User: What surface does this nanobody cover on its target, the mannitol-specific phosphotransferase enzyme IIA component?

Target: MSKVLNENNIFLGLDSVSKEEAITLAGRKLVENGYVKEEYIPAMLEREKVMTTYMGMGVAIPHGVNEAKKEILSSGIVILQFPNGIDFDGEKAYLLIGIAGVGDEHLEILSNIAVVLDDDLTERLKNSNDKQAFMEAFAN

Starting binder: EVKLVESGGGLVQPGGSLRLSCAASGSILLFNAIGWYRQTPGKQRDLVADILVSGKAKYGDSVKGRFTISRDNTKNTVYLQMNSLKPEDTAVYYCYGVSWLLKEYWGQGTQVTVSS

Modelled complex:
């Protein structure tokens, strides 16, 4: 199910930057798509400092600390593709999936992402220039 | 609601081995970190071991070198292999997880007794 994913949420071919810059960019895309207020961006950086949002398999799932839930306007995700990877303390993230979820949708979104990920999928997507492949991969 | 269920506790002789399992009712990929604490009567719960999704593990000083934590994502289970057990390892062992939203989940506990 892609009720929170469409082509406007997918950003391909991005240049590698620092972890903090990549998380900030994911937050900016969440703001631009109307999912969160600007104040959510620092909360995403704070969340990464508490415990990394890198989940393995070349994927990170940046999101804000719980205290920043009031900055979430509606549920949504953004997918940022970095073909050359972002360094997450010695691990490479090729996909950053920025997450905003209202209420129980946060866990539902995380669950849907976790179910579909494996190393083979990330290898295919990290070099894909076809947004449809991303929508098909993360559809419910 | 995600639940964590421990199994594998019991009575074992000093020097013996035991393997604890913690089964999640959903995907363990929903946990930023998942692992084990233990508690003896009258004391606070102490970290035994935890493991990140990346596979990076952390151990309490008293168990380092004797215990090994591992995860099997396909079975949604985390294991604690306990070798060279000592009487001081006797405790209730709790599985715990910290979600990506930093919410803490605790299992019910399983008793491990190391005694002749």

Advisor: It covers a patch of loops and flanking helices, mixing hydrophobic side chains with polar ones such as arginine and histidine. Numbering runs sequentially along each chain, without an antibody scheme. All structures and outcomes here are computed predictions, not measurements. Each mutant is compared with the reference, the best design so far.

User: Binder S27 has no steady contact, L30 rests on target S111, and L102 on target R47 and V50. Is S27P with L30V and L102R favourable?

Advisor: Unfavourable, as predicted, and no reliable pose emerges. Arginine may be repelled by target R47, but the three substitutions cannot be separated.

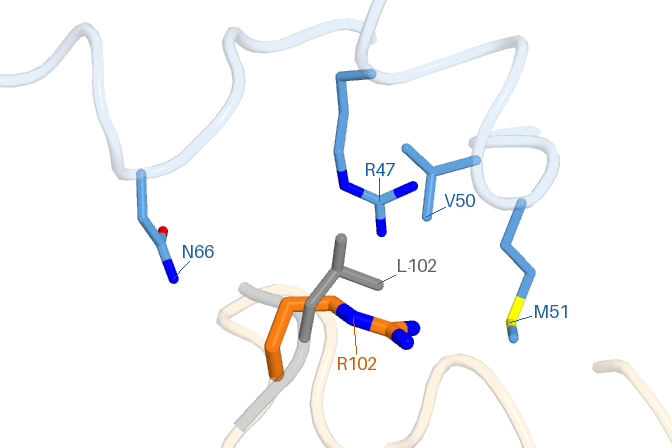
L102R by target R47, V50, M51 and N66, with old side chains gray, new ones orange and target residues blue. Only one of the repeated predictions is pictured each time, with dashes for its possible hydrogen bonds; the discussion ignores those that don't recur across predictions.

User: How does L30I alone, at the CDR1 contact with target S111, affect recognition?

Advisor: Predicted recognition is essentially the same. Isoleucine only grazes S111, and binder A33 loses target M51, suggesting neither contact is critical.

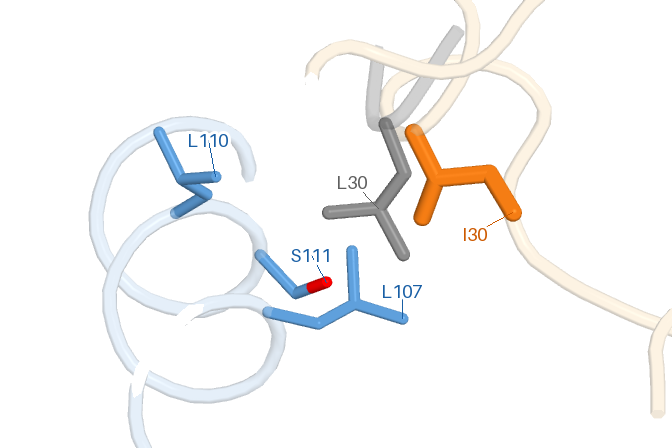
L30I by target L107, L110 and S111.

User: In CDR3, W100 lies against target T53, M55, I61 and L110, its backbone hydrogen-bonding to R47 and H63. L102 meets target R47 and V50. What's the likely effect of W100E with L102Q?

Advisor: Likely a large loss in binding, with no dependable pose. Replacing a broad ring with a charge on a largely hydrophobic patch is the probable cause, though L102Q may contribute.

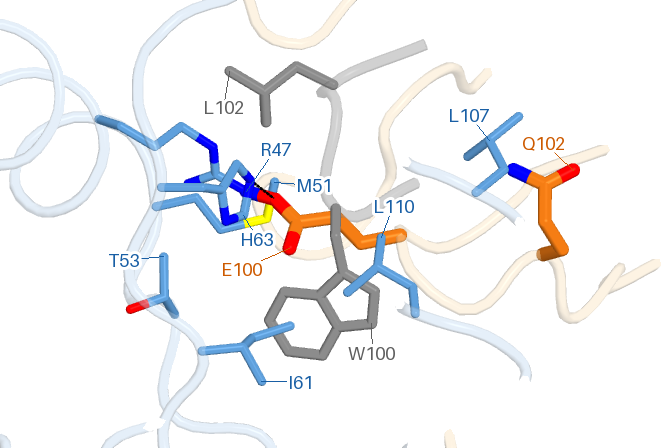
W100E and L102Q by target R47, M51, I61, H63 and L110.

User: Binder L29 touches target A114, and L102 target R47 and V50. Does L29N with L102Y outperform the reference?

Advisor: No, it is predicted to underperform, and its placement is uncertain. Asparagine may suit the nonpolar A114 poorly, but either substitution could be responsible.

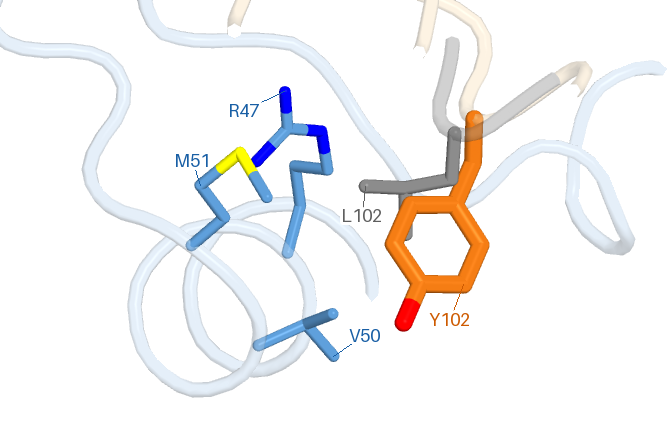
L102Y by target R47, V50 and M51.

User: Is L102F, at that same contact with target R47 and V50, a stronger binder?

Advisor: No, equivalent in the prediction. Phenylalanine keeps both contacts, so a ring apparently fits. Elsewhere, binder N32 loses its hydrogen bonds to target R47 and T52, and binder A33 loses target M51.

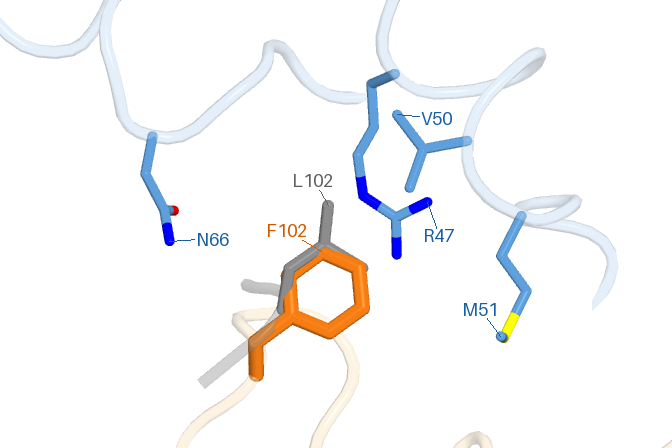
L102F by target R47, V50, M51 and N66.

User: State whether L102Y alone, replacing the leucine on target R47 and V50, is favourable.

Advisor: It is computed to be unfavourable, without a trustworthy pose. Since phenylalanine is tolerated, the extra hydroxyl may be awkward in this particular background.

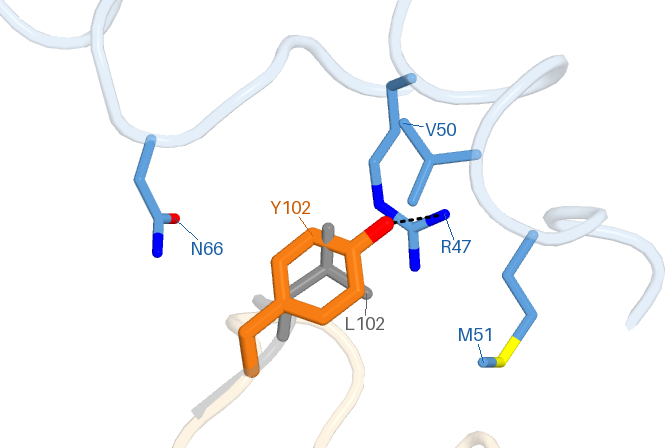
L102Y by target R47, V50, M51 and N66.

User: Help me understand how L30F, replacing the leucine on target S111, affects recognition.

Advisor: Modelled recognition looks much the same. The ring settles on target L107 instead, so this position seems to accept different hydrophobic shapes.

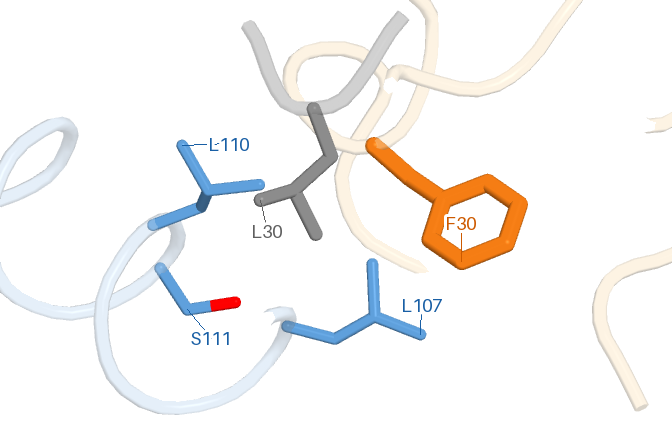
L30F by target L107, L110 and S111.

User: Binder L30 meets target S111, and V53 target M55. Binder N32 rests on target M51 and hydrogen-bonds to R47 and the T52 backbone. What should L30Y, N32D and V53L do together?

Advisor: A loss in binding is expected, and the pose is unresolved. Aspartate might attract target R47, but it lacks asparagine's hydrogen-bond donor. The two bulkier substitutions could also be to blame.

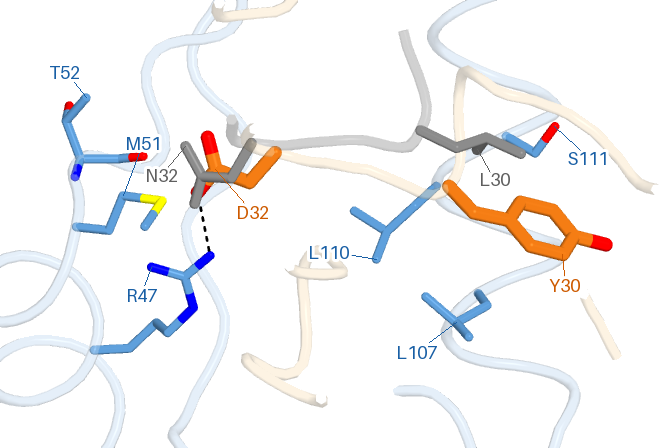
N32D and L30Y by target R47, M51, T52 and S111.

User: S99, in CDR3, just brushes target R47. Does S99D outperform the reference?

Advisor: Yes, it is predicted to, and it becomes the reference. Aspartate only skims target L107 and shows no salt bridge to R47, so the contacts leave the gain unexplained.

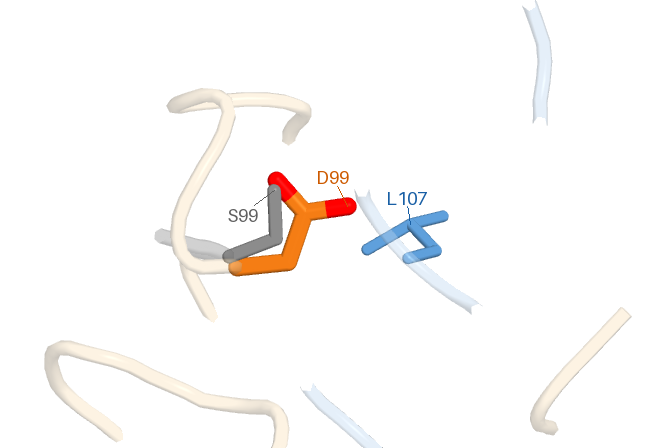
S99D by target L107.

User: Binder L52 grazes target T52. Binder L101 now lies against target H106 and L107, with a backbone hydrogen bond to N66. Is L52N with L101N stronger?

Advisor: No, weaker by prediction. N52 has no steady contact, while N101 keeps the backbone bond and hydrogen-bonds to target H106. Binder N32 loses its bond to target R47, and binder A33 loses target M51. The new polar contact may not repay the lost hydrophobic packing.

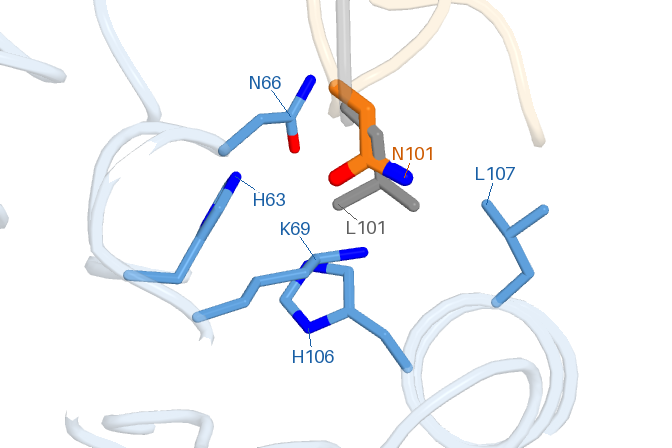
L101N by target H63, N66, H106 and L107.

User: Binder N32 engages target R47, M51 and T52, while D99 skims target L107. Is N32Y with D99L favourable?

Advisor: Strongly unfavourable in the model. Y32 keeps target M51 but neither hydrogen bond, and L99 still only grazes target L107. Binder V2 gains target L107 and W100 gains target Y54, while binder A33 and L101 lose packing. Both the missing bonds and the removal of the helpful aspartate could matter.

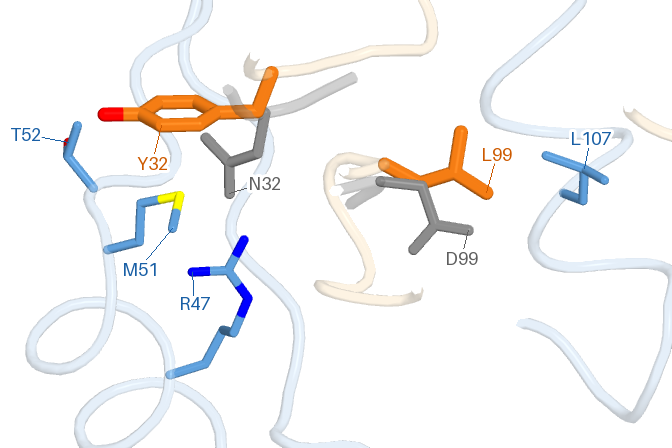
N32Y and D99L by target R47, M51, T52 and L107.

User: Neither I28 nor F31 in CDR1 steadily touches the target. How does I28L with F31L affect recognition?

Advisor: Predicted recognition improves, and both join the reference. Neither leucine makes steady contact, so any explanation, such as a better-shaped loop, is conjecture.

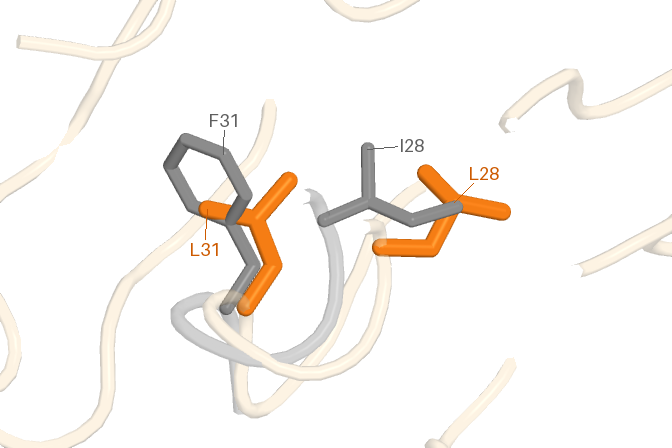
I28L and F31L, with no target residue close enough to draw.

User: Binder N32 still engages target R47, M51 and T52, K58 has no steady partner, and D99 now brushes target R47. What's the likely effect of N32Q, K58S and D99N?

Advisor: Likely a loss in binding. Q32 retains all of asparagine's contacts, S58 finds no partner, and N99 grazes target L107. Losing the charge at binder position 99 would fit the earlier results, but it is not isolated here.

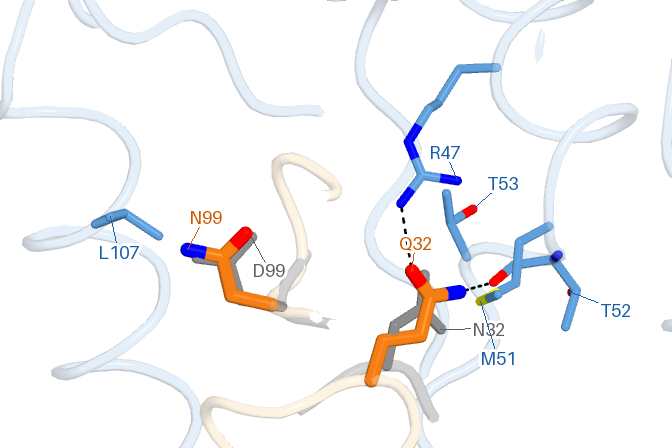
N32Q and D99N by target R47, M51, T52 and L107.

User: K56, in CDR2, lightly touches target D89. Does K56R outperform the reference?

Advisor: No, they are predicted to perform alike, so lysine stays. Arginine hydrogen-bonds to the D89 backbone, but a bond at the rim may gain little over bonding to water.

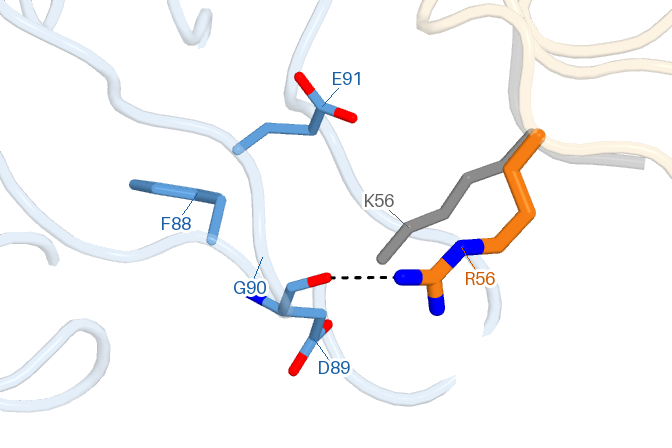
K56R by target F88, D89, G90 and E91.

User: Binder V53 sits against target M55. Is V53A a stronger binder?

Advisor: Yes, stronger as modelled, and it is carried forward. Alanine keeps the M55 contact, so a smaller side chain may let CDR2 fit more comfortably.

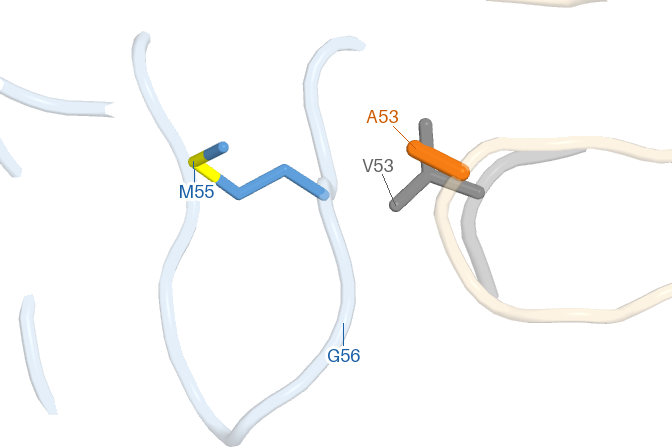
V53A by target M55 and G56.

User: Binder S27 has no steady partner, while N32 engages target R47, M51 and T52. State whether S27R with N32M is favourable.

Advisor: The prediction is unfavourable. R27 grazes target V115, and M32 keeps only target M51. Target L110 gains binder L30 but loses L101, and binder V98 leaves target M51. Methionine cannot reproduce the amide's hydrogen bonds, a plausible cost, though S27R may contribute.

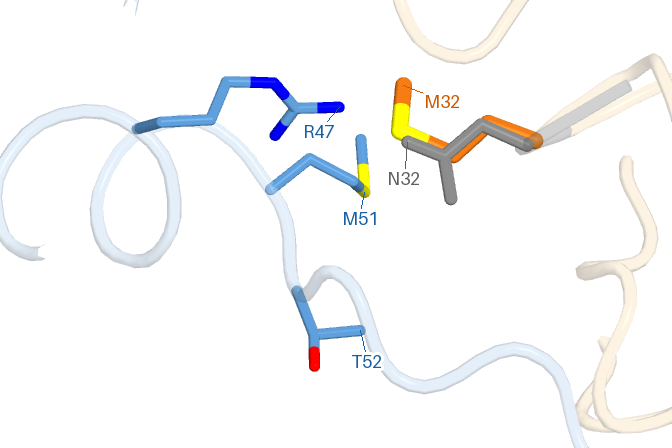
N32M by target R47, M51 and T52.

User: Binder S54 touches target Y54. Binder L101 meets target H106 and L110 and bonds through its backbone to N66, while L102 meets target R47 and V50. How do S54Y, L101Y and L102Y together affect recognition?

Advisor: Computed recognition improves, and all three enter the reference. Binder Y54 reaches target Y54 and E91. Y101 keeps leucine's contacts and adds packing on target H63, N66 and K69, while Y102 retains target R47 and V50. Binder L30 shifts from target S111 to L110, and V98 leaves target M51. Broader aromatic packing may explain the gain. L102Y alone fares worse in the starting design, so it either depends on context or is outweighed by its companions.

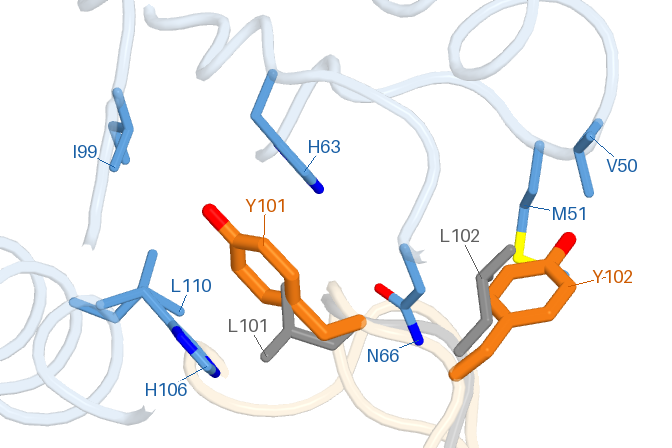
L101Y and L102Y by target V50, H63, N66, H106 and L110.

User: Binder Y54 now lies against target Y54 and E91. What's the likely effect of Y54K?

Advisor: Likely a large loss in binding. Lysine touches target T52 and Y54 but does not pair with E91. Binder L52 loses target M51, although L30 regains target S111 and Y102 hydrogen-bonds to target R47. The site seems to prefer a ring to a flexible positive charge.

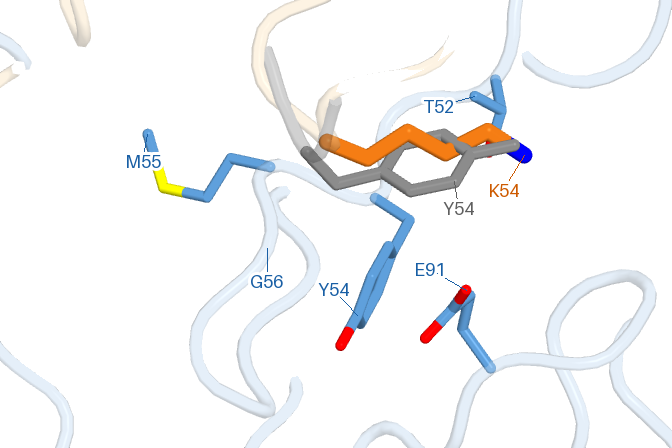
Y54K by target T52, Y54, M55 and E91.

User: Which design is best overall?

Advisor: The one carrying I28L, F31L, V53A, S54Y, S99D, L101Y and L102Y. It has a confident modelled interface and is predicted to bind far better than the start.

Final binder: EVKLVESGGGLVQPGGSLRLSCAASGSLLLLNAIGWYRQTPGKQRDLVADILAYGKAKYGDSVKGRFTISRDNTKNTVYLQMNSLKPEDTAVYYCYGVDWYYKEYWGQGTQVTVSS

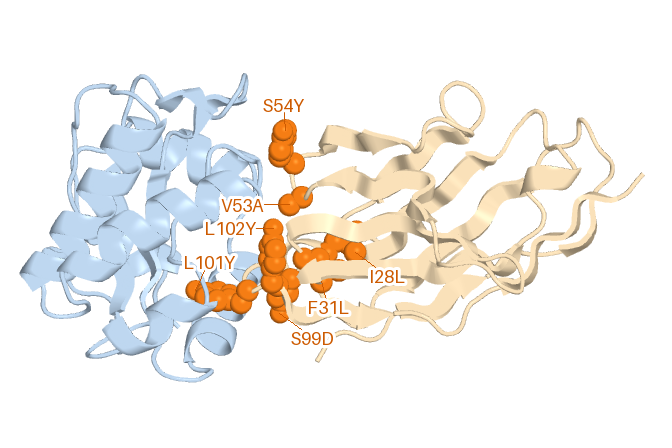
The final complex, target pale blue and binder pale orange, with side chains that differ from the start as orange spheres.

User: What does this target want from a binder?

Advisor: The predictions favour an aromatic CDR3. Binder W100 covers target T53, M55, I61 and L110, Y101 spreads from target H63 to L110, and both anchor through backbone hydrogen bonds. Binder position 102 takes leucine, phenylalanine or, in the final context, tyrosine against target R47 and V50.

In CDR1, they favour hydrophobic residues at 29 and 30, plus N32 for its hydrogen bonds to target R47 and T52. In CDR2, they favour L52 on target M51, a small residue at 53 against target M55, and tyrosine at 54. Binder D99 and the L28 and L31 pair help for reasons the contacts don't reveal.

The clearest thing to avoid is lysine at binder position 54. Replacing N32 or D99, or putting charged or small polar side chains at 100 to 102, also looks risky, though that evidence comes from combined substitutions.